The starting design was a 121-residue nanobody set against a DUF1330 domain-containing protein from Mycobacteriaceae. All structures and binding effects described here were predicted by computation, and none was measured.

Target sequence: MTTLEPATLERFVAADPDGPVVMLNLLRFVPGGADKYMQYIQQFNSTGVGERYGVTIVYAGVGDPPVVTTGGPDWDMVVVVSYPSRKHFVQMINDPDYRRFENLRTEALAATILQPTRPMQ

Starting nanobody: DVQLVESGGGLVQAGGSLRLSCAASGFTFSRAFMYWGRQAPGKGREWVSFISSNGRLKAYASSVKGRFTISRDNAKNTLYLQMNNLKPEDTALYYCAKGPTFSFNPKSFSWGQGTQVTVSS

A model of the two together, with the target as the first chain:
């Protein structure tokens, strides 16, 4: 996540510089990782970094066993997050307050997809 | 109003067992991630155990792993901690806690008043 290369982030912003972005977080935790992820959420809440960059939680849910799967991982959690722009996301991940606790997320995850999307009209 | 009321503490000899209960009200218990924490005299609060809202994801501090079991009954709005093979170093005030919400509210994490566990050597 926070190990994204600067060039990747530049292309990410350039693809839609001014429009809002909705990020799909698919999360599979290491053993004990769910607790680390909730500590990450606690830090996110207590620092106010989300409000600073206009972050909105659209949806968060805990995964039950999948009904249908064709060999992909079971997802332990799904979080859908809206940002006012891709620049806001990049600014958030570079904020010193966020960087102090970013490792709680990284260390929590055995597998993840962080998928940007553009809202449909 | 979040209310968390712990019970089941007491004095027990080393090697003994206790079962703690936490009665929850004032929030949707079945949607909340729940914690047990403890605070020994003169020390900071230490997390002990974690359980996800659907009960599928559990975690334990290394000091209690294999001896303590967290569980929940969502129909009764009750969180449990089964403590086996208790040691004098387990002596502490034990708290249940409601985990943070995905709302960026810094006050989303809530603690109960605690129940005392004292383990004699």
């Amino acid at each position: 996540m926070t190990t994204l290369e600067p060039a990747t982030l530049e292309r990410f912003v350039a693809a839609d510089p001014d429009g809002p972005v909705v990020m799909l977080n698919l999360l599979r935790f290491v053993p004990g990782g769910a607790d680390k992820y909730m500590q990450y959420i606690q830090q996110f809440n207590s620092t106010g970094v989300g409000e600073r960059y206009g972050v909105t939680i659209v949806y968060a849910g805990v995964g039950d066993p999948p009904v249908v799967t064709t060999g992909g991982p079971d997802w332990d959690m799904v979080v859908v997050v809206s940002y006012p722009s891709r620049k806001h996301f990049v600014q958030m991940i570079n904020d010193p307050d966020y960087r102090r606790f970013e490792n709680l997320r990284t260390e929590a995850l055995a597998a993840t997809i962080l998928q940007p999307t553009r809202p449909m009209q | 109003d979040v209310q968390l009321v712990e019970s089941g503490g007491g004095l027990v000899q080393a090697g003994g067992s206790l079962r703690l209960s936490c009665a929850a009200s004032g929030f949707t218990f079945s949607r909340a991630f729940m914690y047990w924490g403890r605070q020994a005299p003169g020390k900071g609060r230490e997390w002990v155990s974690f359980i996800s809202s659907n009960g599928r994801l559990k975690a334990y501090a290394s000091s209690v792993k294999g001896r303590f079991t967290i569980s929940r009954d969502n129909a009764k709005n009750t969180l449990y901690l089964q403590m086996n093979n208790l040691k004098p170093e387990d002596t502490a005030l034990y708290y249940c806690a409601k985990g943070p919400t995905f709302s960026f509210n810094p006050k989303s994490f809530s603690w109960g008043q605690g129940t005392q566990v004292t383990v004699s050597s």

With each chain numbered sequentially, not by an antibody scheme, the binder's CDR3 laid Phe102 between a target helix (Tyr37, Met38, Ile41) and the adjoining strands, with Phe104 nearby. In CDR2, Asn54 and Arg56 met the target loop from Gly63 to Pro65. The binder's Phe33, Tyr35, Trp47 and Phe50 gathered around the helix at Asp35 and Met38. Each step made one or two swaps in the parent, the best design up to that point.

Step 1 put phenylalanine in place of Asn54, which hydrogen-bonded to the target's Asp64 and Gly63 backbone, and glutamate in place of CDR3's Pro106, which grazed target Gln42, Asn45 and Ser46. The pair was predicted to be damaging and was dropped. No reliable pose emerged, but a phenyl ring cannot supply asparagine's hydrogen bonds, which may have contributed.

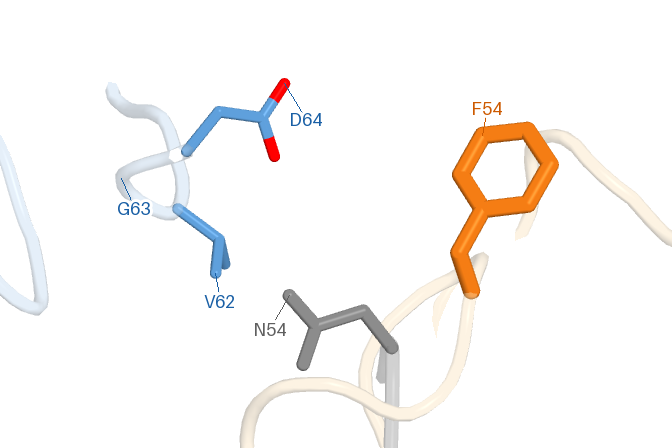
Phenylalanine in place of Asn54 near target Val62, Gly63 and Asp64, with the old side chain gray, the new one orange and target residues blue. In every panel, a dashed line is a polar contact in that particular model; the discussion ignores those that don't recur across predictions.

Step 2 tried leucine in place of Phe104, whose ring rested on the target's Phe44, Val55 and Thr56. This was expected to hurt badly, so the parent stayed. The variant could not be placed with confidence. Since leucine is also hydrophobic, the ring's size or flatness probably mattered.

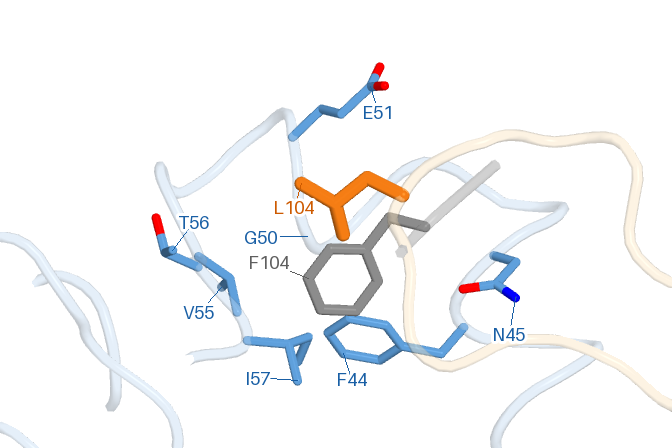
Leucine in place of Phe104, with target residues including Phe44, Val55 and Thr56.

Step 3 combined asparagine in place of CDR1's Phe33 with tyrosine in place of Phe102. The former ring had touched target Met38, Val62 and Met77, and the latter Tyr37, Met38, Ile41, Ile57, Ala60, Met77 and Val79. Predicted to be advantageous, this design became the parent. The pose shifted, leaving Tyr102 along the target strand at Val58, Tyr59 and Ala60, while Asn33 only brushed Val62. The binder's Trp47 gained contact with target Met38 and Gln42, and its Ser52 with Val62, although the losses included Tyr35's hydrogen bond to target Asp35. Removing one ring and making another more polar may have allowed a better overall seating, but neither swap could be credited alone.

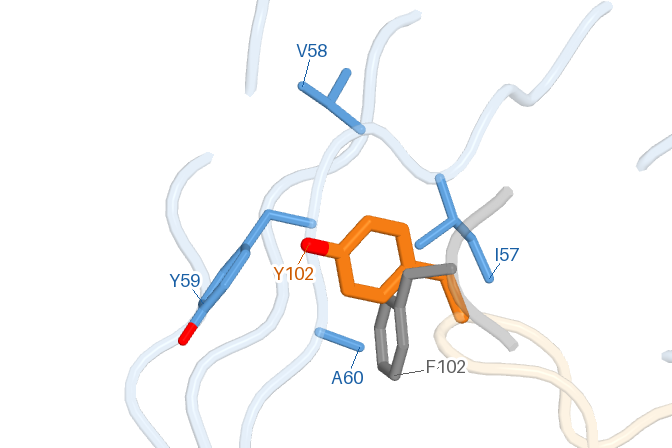
Tyrosine in place of Phe102 beside target Ile57 to Ala60, with the old binder laid onto the new pose.

In step 4, leucine went in place of Asn33, which lay just within reach of the target's Val62. The swap was expected to hurt and was not kept. Leucine made no closer contact, and the binder's Asn54 lost its hydrogen bond to the target's Gly63 backbone. The greasier side chain apparently added no useful packing while disturbing CDR2.

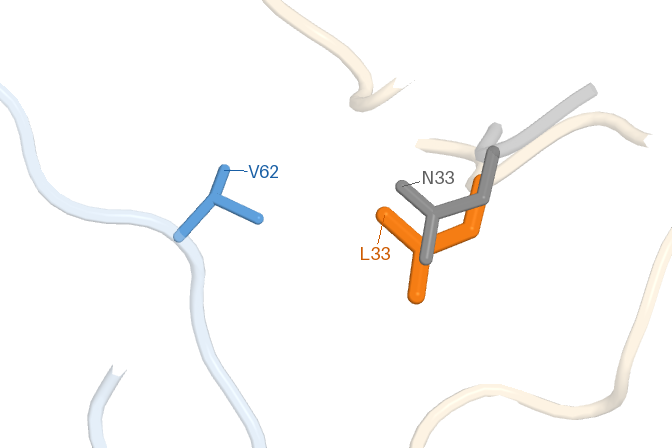
Leucine in place of Asn33 near target Val62.

Step 5 placed arginine at Phe104 and leucine at Asn105. Phe104 by now lay on target Ile41 and Met77 and hydrogen-bonded through its backbone to Asn45, which Asn105 also touched. The combination was predicted to be severely damaging, and the parent stood. Neither new residue kept a lasting contact. A charged arginine probably suited the hydrophobic patch poorly, though the leucine may have shared the blame.

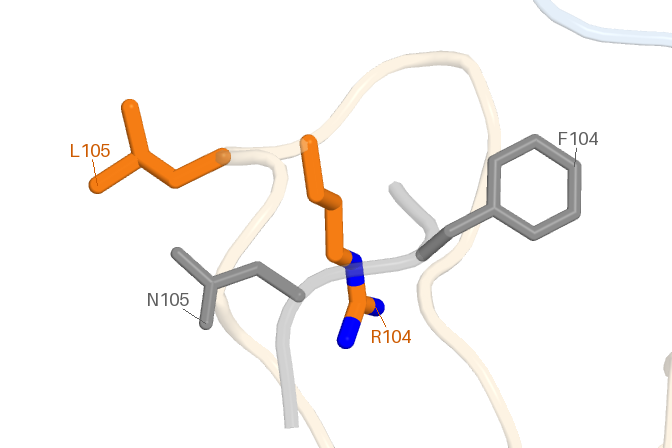
Arginine and leucine in place of Phe104 and Asn105, with the old binder laid onto the new pose.

Step 6 brought lysine in place of CDR2's Leu57, which leaned on target Phe29 and Asp76, and methionine in place of Tyr102, which covered target Val58 to Ala60. Together they were expected to hurt greatly, and both were discarded. With no dependable pose to inspect, the cause could have been charge beside Phe29, loss of the ring on the strand, or both.

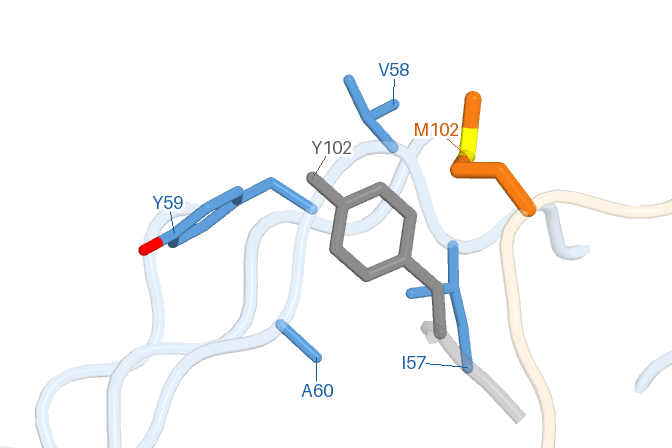
Methionine in place of Tyr102 beside target Ile57 to Ala60, with the variant laid onto the parent's pose.

For step 7, isoleucine stood in place of Phe50, a CDR2 residue lying against the target's Met38. This single swap was predicted to be highly damaging and went no further. Isoleucine still touched Met38, and the binder's Leu57 and Lys65 even gained target Met77 and Asp35, respectively, so the contacts did not explain the result. Aromatic faces pair well with methionine, and a branched side chain may have been a poor substitute.

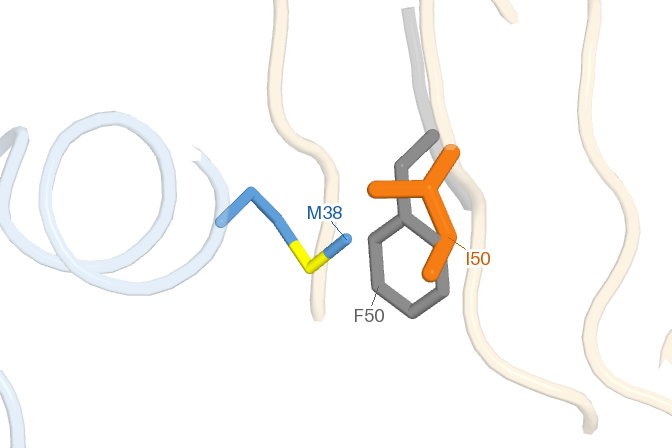
Isoleucine in place of Phe50 next to target Met38.

Step 8 paired leucine in place of Phe50, the partner of target Met38, with methionine in place of Phe104, the partner of target Ile41, Asn45 and Met77. The swaps were expected to hurt severely, leaving the parent unchanged. No trustworthy pose was found. Both replaced a ring with a more flexible hydrophobic group, again suggesting that hydrophobicity alone was insufficient.

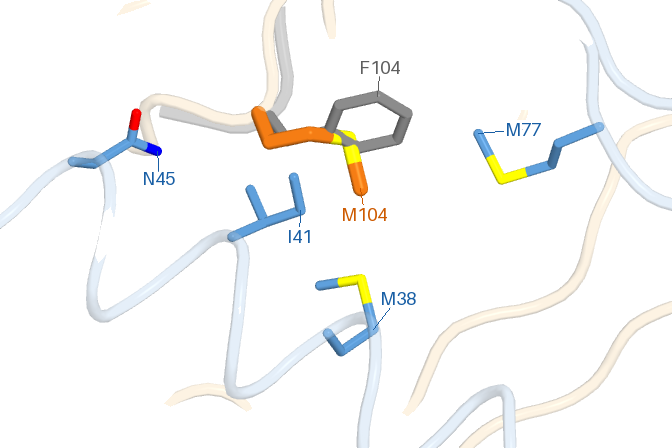
Methionine in place of Phe104 among target Met38, Ile41, Asn45 and Met77.

Step 9 used alanine in place of CDR2's Ser52, which touched target Val62, and leucine in place of Phe104, still on target Ile41 and Met77. The variant was set aside because the pair was predicted to be damaging. Ala52 kept its contact, and Leu104 met target Ile41 and Ile57 while retaining the backbone bond to Asn45. Among other rearrangements, the binder's Asn105 left Asn45. A poorer CDR3 fit was plausible, although the serine's lost hydroxyl could also have counted.

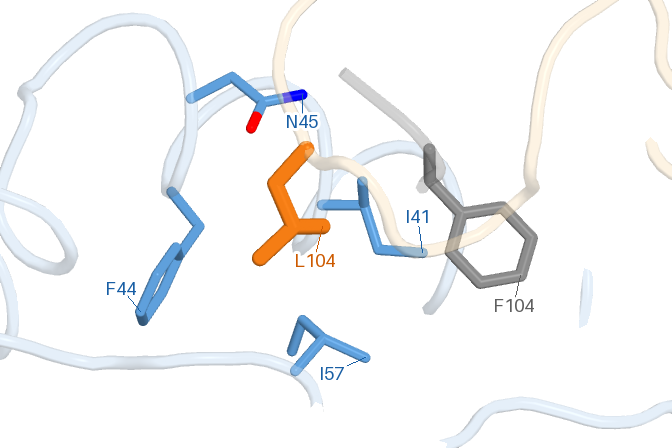
Leucine in place of Phe104 near target Ile41, Phe44, Asn45 and Ile57, with the old binder laid onto the new pose.

Step 10 put lysine in place of Thr101, a CDR3 residue with no persistent target contact in this pose. The swap was expected to help and was carried forward. Lysine did not settle on the target either. The framework's Lys65 gained contact with target Asp35, but that had also happened in several rejected variants, so the contacts left the benefit unexplained.

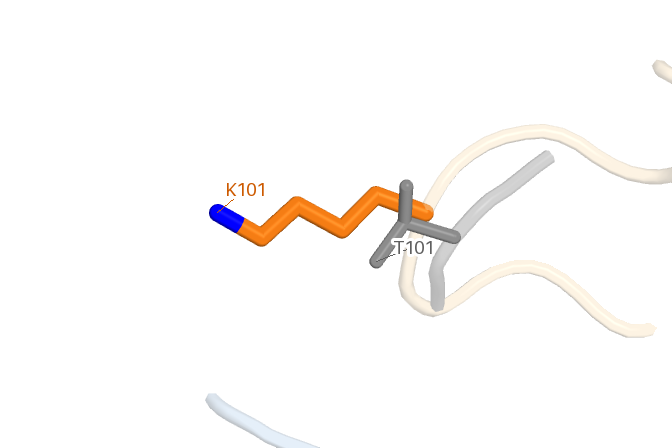
Lysine in place of Thr101, with no target residue near enough to draw.

Step 11 introduced tyrosine in place of Phe50, on target Met38, and aspartate in place of CDR2's Ser53, which skimmed target Val62. These swaps were predicted to be damaging, and the parent was retained. Tyr50 stayed on Met38, Asp53 held no contact, and the binder's Asn54 lost its bond to the Gly63 backbone. Either the added hydroxyl or the new charge might have unsettled CDR2 against the acidic target loop.

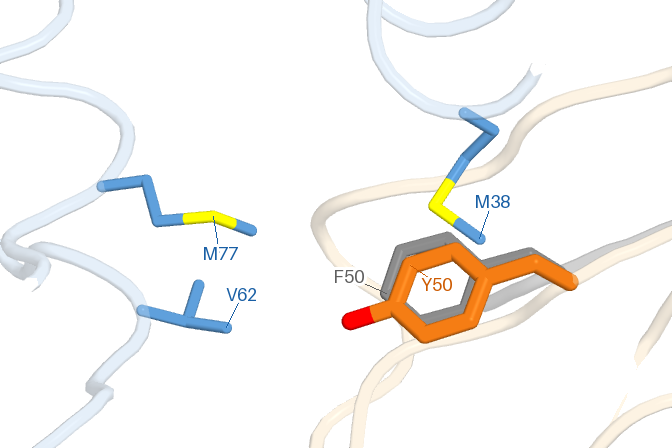
Tyrosine in place of Phe50 with target Met38, Val62 and Met77.

Step 12 tried phenylalanine in place of Tyr102, then spanning target Ile57 to Ala60, and arginine in place of Asn105, on target Asn45. The pair was expected to hurt a great deal and was rejected. Phe102 returned toward target Tyr37, Ile41 and Met77, giving up Val58 and Tyr59, while Arg105 formed a salt bridge with target Glu51. Tyrosine's hydroxyl may have favored the ring's position along the strand. Whichever swap was responsible, the new salt bridge did not compensate.

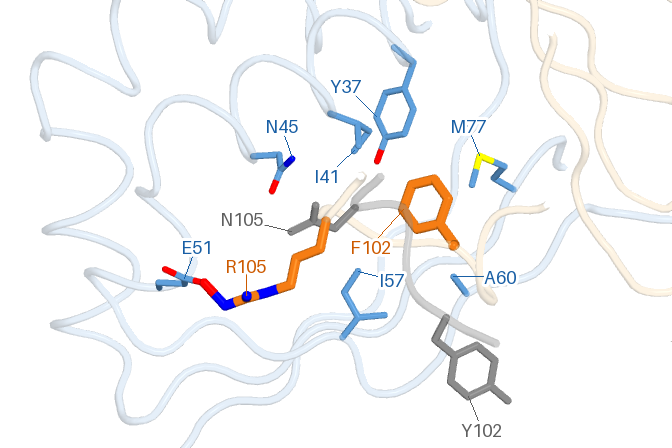
Phenylalanine and arginine in place of Tyr102 and Asn105, with target residues including Tyr37, Ile41, Asn45 and Glu51.

In step 13, alanine went in place of CDR3's Pro100, which had begun on the target helix but no longer touched it consistently. The change was predicted to be advantageous, making this the new parent. Alanine also stayed clear of the target, and no contacts changed elsewhere. Releasing proline's backbone constraint may have let the loop seat its aromatic residues more easily.

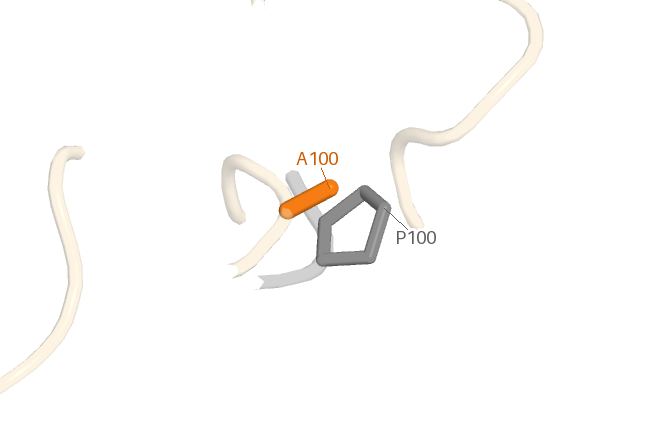
Alanine in place of Pro100, with no target residue close enough to show.

Step 14 made two CDR2 swaps, tryptophan in place of Arg56 and arginine in place of Ala59. Arg56 hydrogen-bonded to the target's Gly63 backbone, lay across Asp64 and Pro65, and formed a salt bridge with Asp74, while Ala59 sat against target Ala34 and Met38. The result was predicted to be very damaging, so neither was adopted. The variant had no well-defined pose. Tryptophan could not replace the salt bridge, and arginine may have crowded the helix.

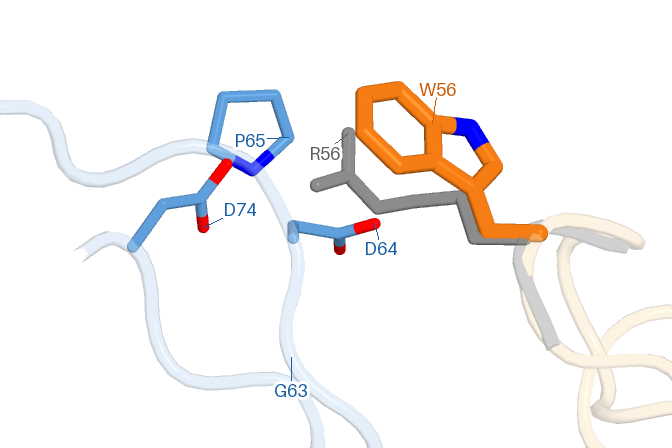
Tryptophan in place of Arg56 near target Gly63, Asp64, Pro65 and Asp74, with the variant laid onto the parent's pose.

Step 15 set serine in place of Asn33, at the edge of target Val62, and isoleucine in place of Arg56, the link to target Gly63 through Pro65 and Asp74. Expected to hurt heavily, the pair was abandoned. Its pose was too uncertain to interpret. A second large setback on removing Arg56 pointed to its reach and charge, though neither step isolated it.

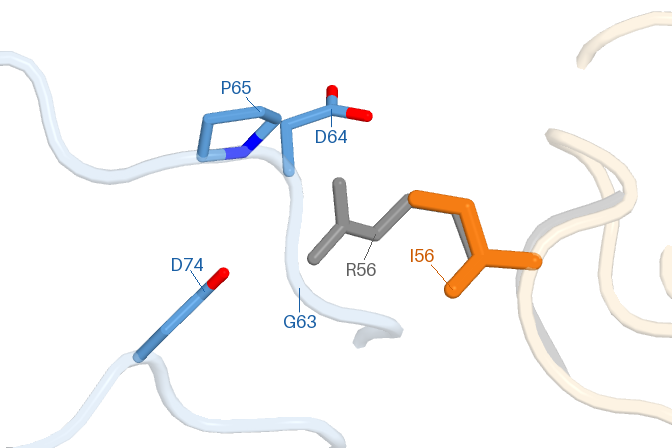
Isoleucine in place of Arg56 near target Gly63, Asp64, Pro65 and Asp74, with the variant laid onto the parent's pose.

Step 16 tested serine in place of CDR1's Tyr35, which rested on the target's Met38. This was predicted to be damaging, and tyrosine stayed. Serine made no stable contact, and the binder's Tyr102 and Phe104 both lost target Ile57. The large ring probably helped enclose Met38 and may also have supported CDR3.

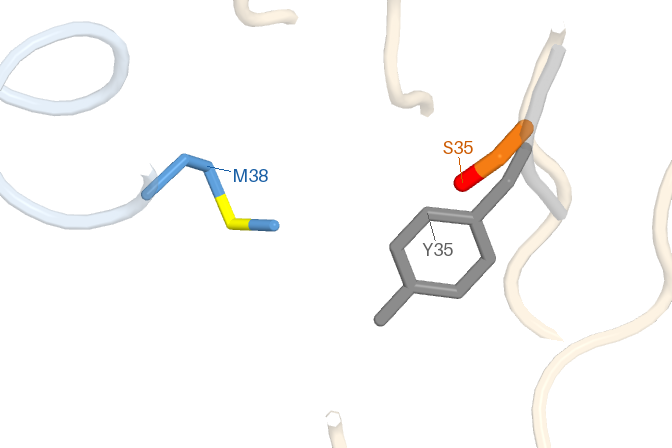
Serine in place of Tyr35 near target Met38.

Step 17 put leucine in place of Phe104, which in this parent touched target Ile41, Ile57 and Ala60 and bonded through its backbone to Asn45. The swap was expected to hurt and was not taken up. Leucine preserved the hydrogen bond and the Ile41 contact but lost both strand residues, suggesting that it was too small to span the patch as well as the ring did.

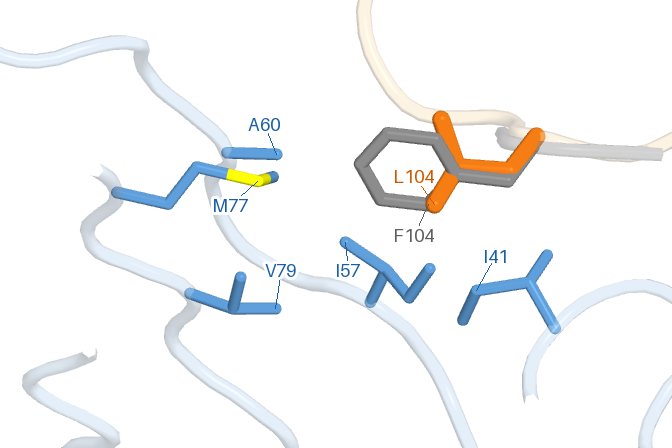
Leucine in place of Phe104 among target Ile41, Ile57, Ala60, Met77 and Val79.

The best design of the series was the parent from step 13, carrying Asn33, Ala100, Lys101 and Tyr102. It ranked far above the start in the predictions, and its interface was modelled with confidence.

Final nanobody: DVQLVESGGGLVQAGGSLRLSCAASGFTFSRANMYWGRQAPGKGREWVSFISSNGRLKAYASSVKGRFTISRDNAKNTLYLQMNNLKPEDTALYYCAKGAKYSFNPKSFSWGQGTQVTVSS

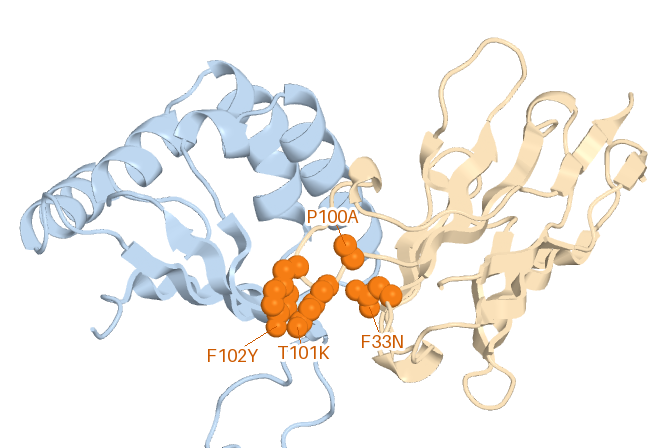
The whole final complex, with the target pale blue, the binder pale orange and side chains that differ from the start as orange spheres.

Overall, the predictions favored a binder with aromatic side chains on the target's helix and strands: tyrosine at 102 along Ile57 to Ala60, phenylalanine at 104 bridging Ile41 and that strand, and Tyr35, Trp47 and Phe50 around Met38. They favored polar partners for the target's acidic loops, with the binder's Asn54 hydrogen-bonding to Gly63 and Asp64 and its Arg56 reaching Asp74. Support for those two, and for Tyr102, a hydrophobic Leu57 and a small Ala59 on the binder, came from paired swaps and was less certain. At the binder's margins, the predictions preferred asparagine to leucine at 33, alanine to proline at 100 and lysine to threonine at 101. They argued most clearly against trading the rings at 35, 50 or 104 for smaller side chains, even hydrophobic ones at the latter two, and more tentatively against removing the positive charge at 56.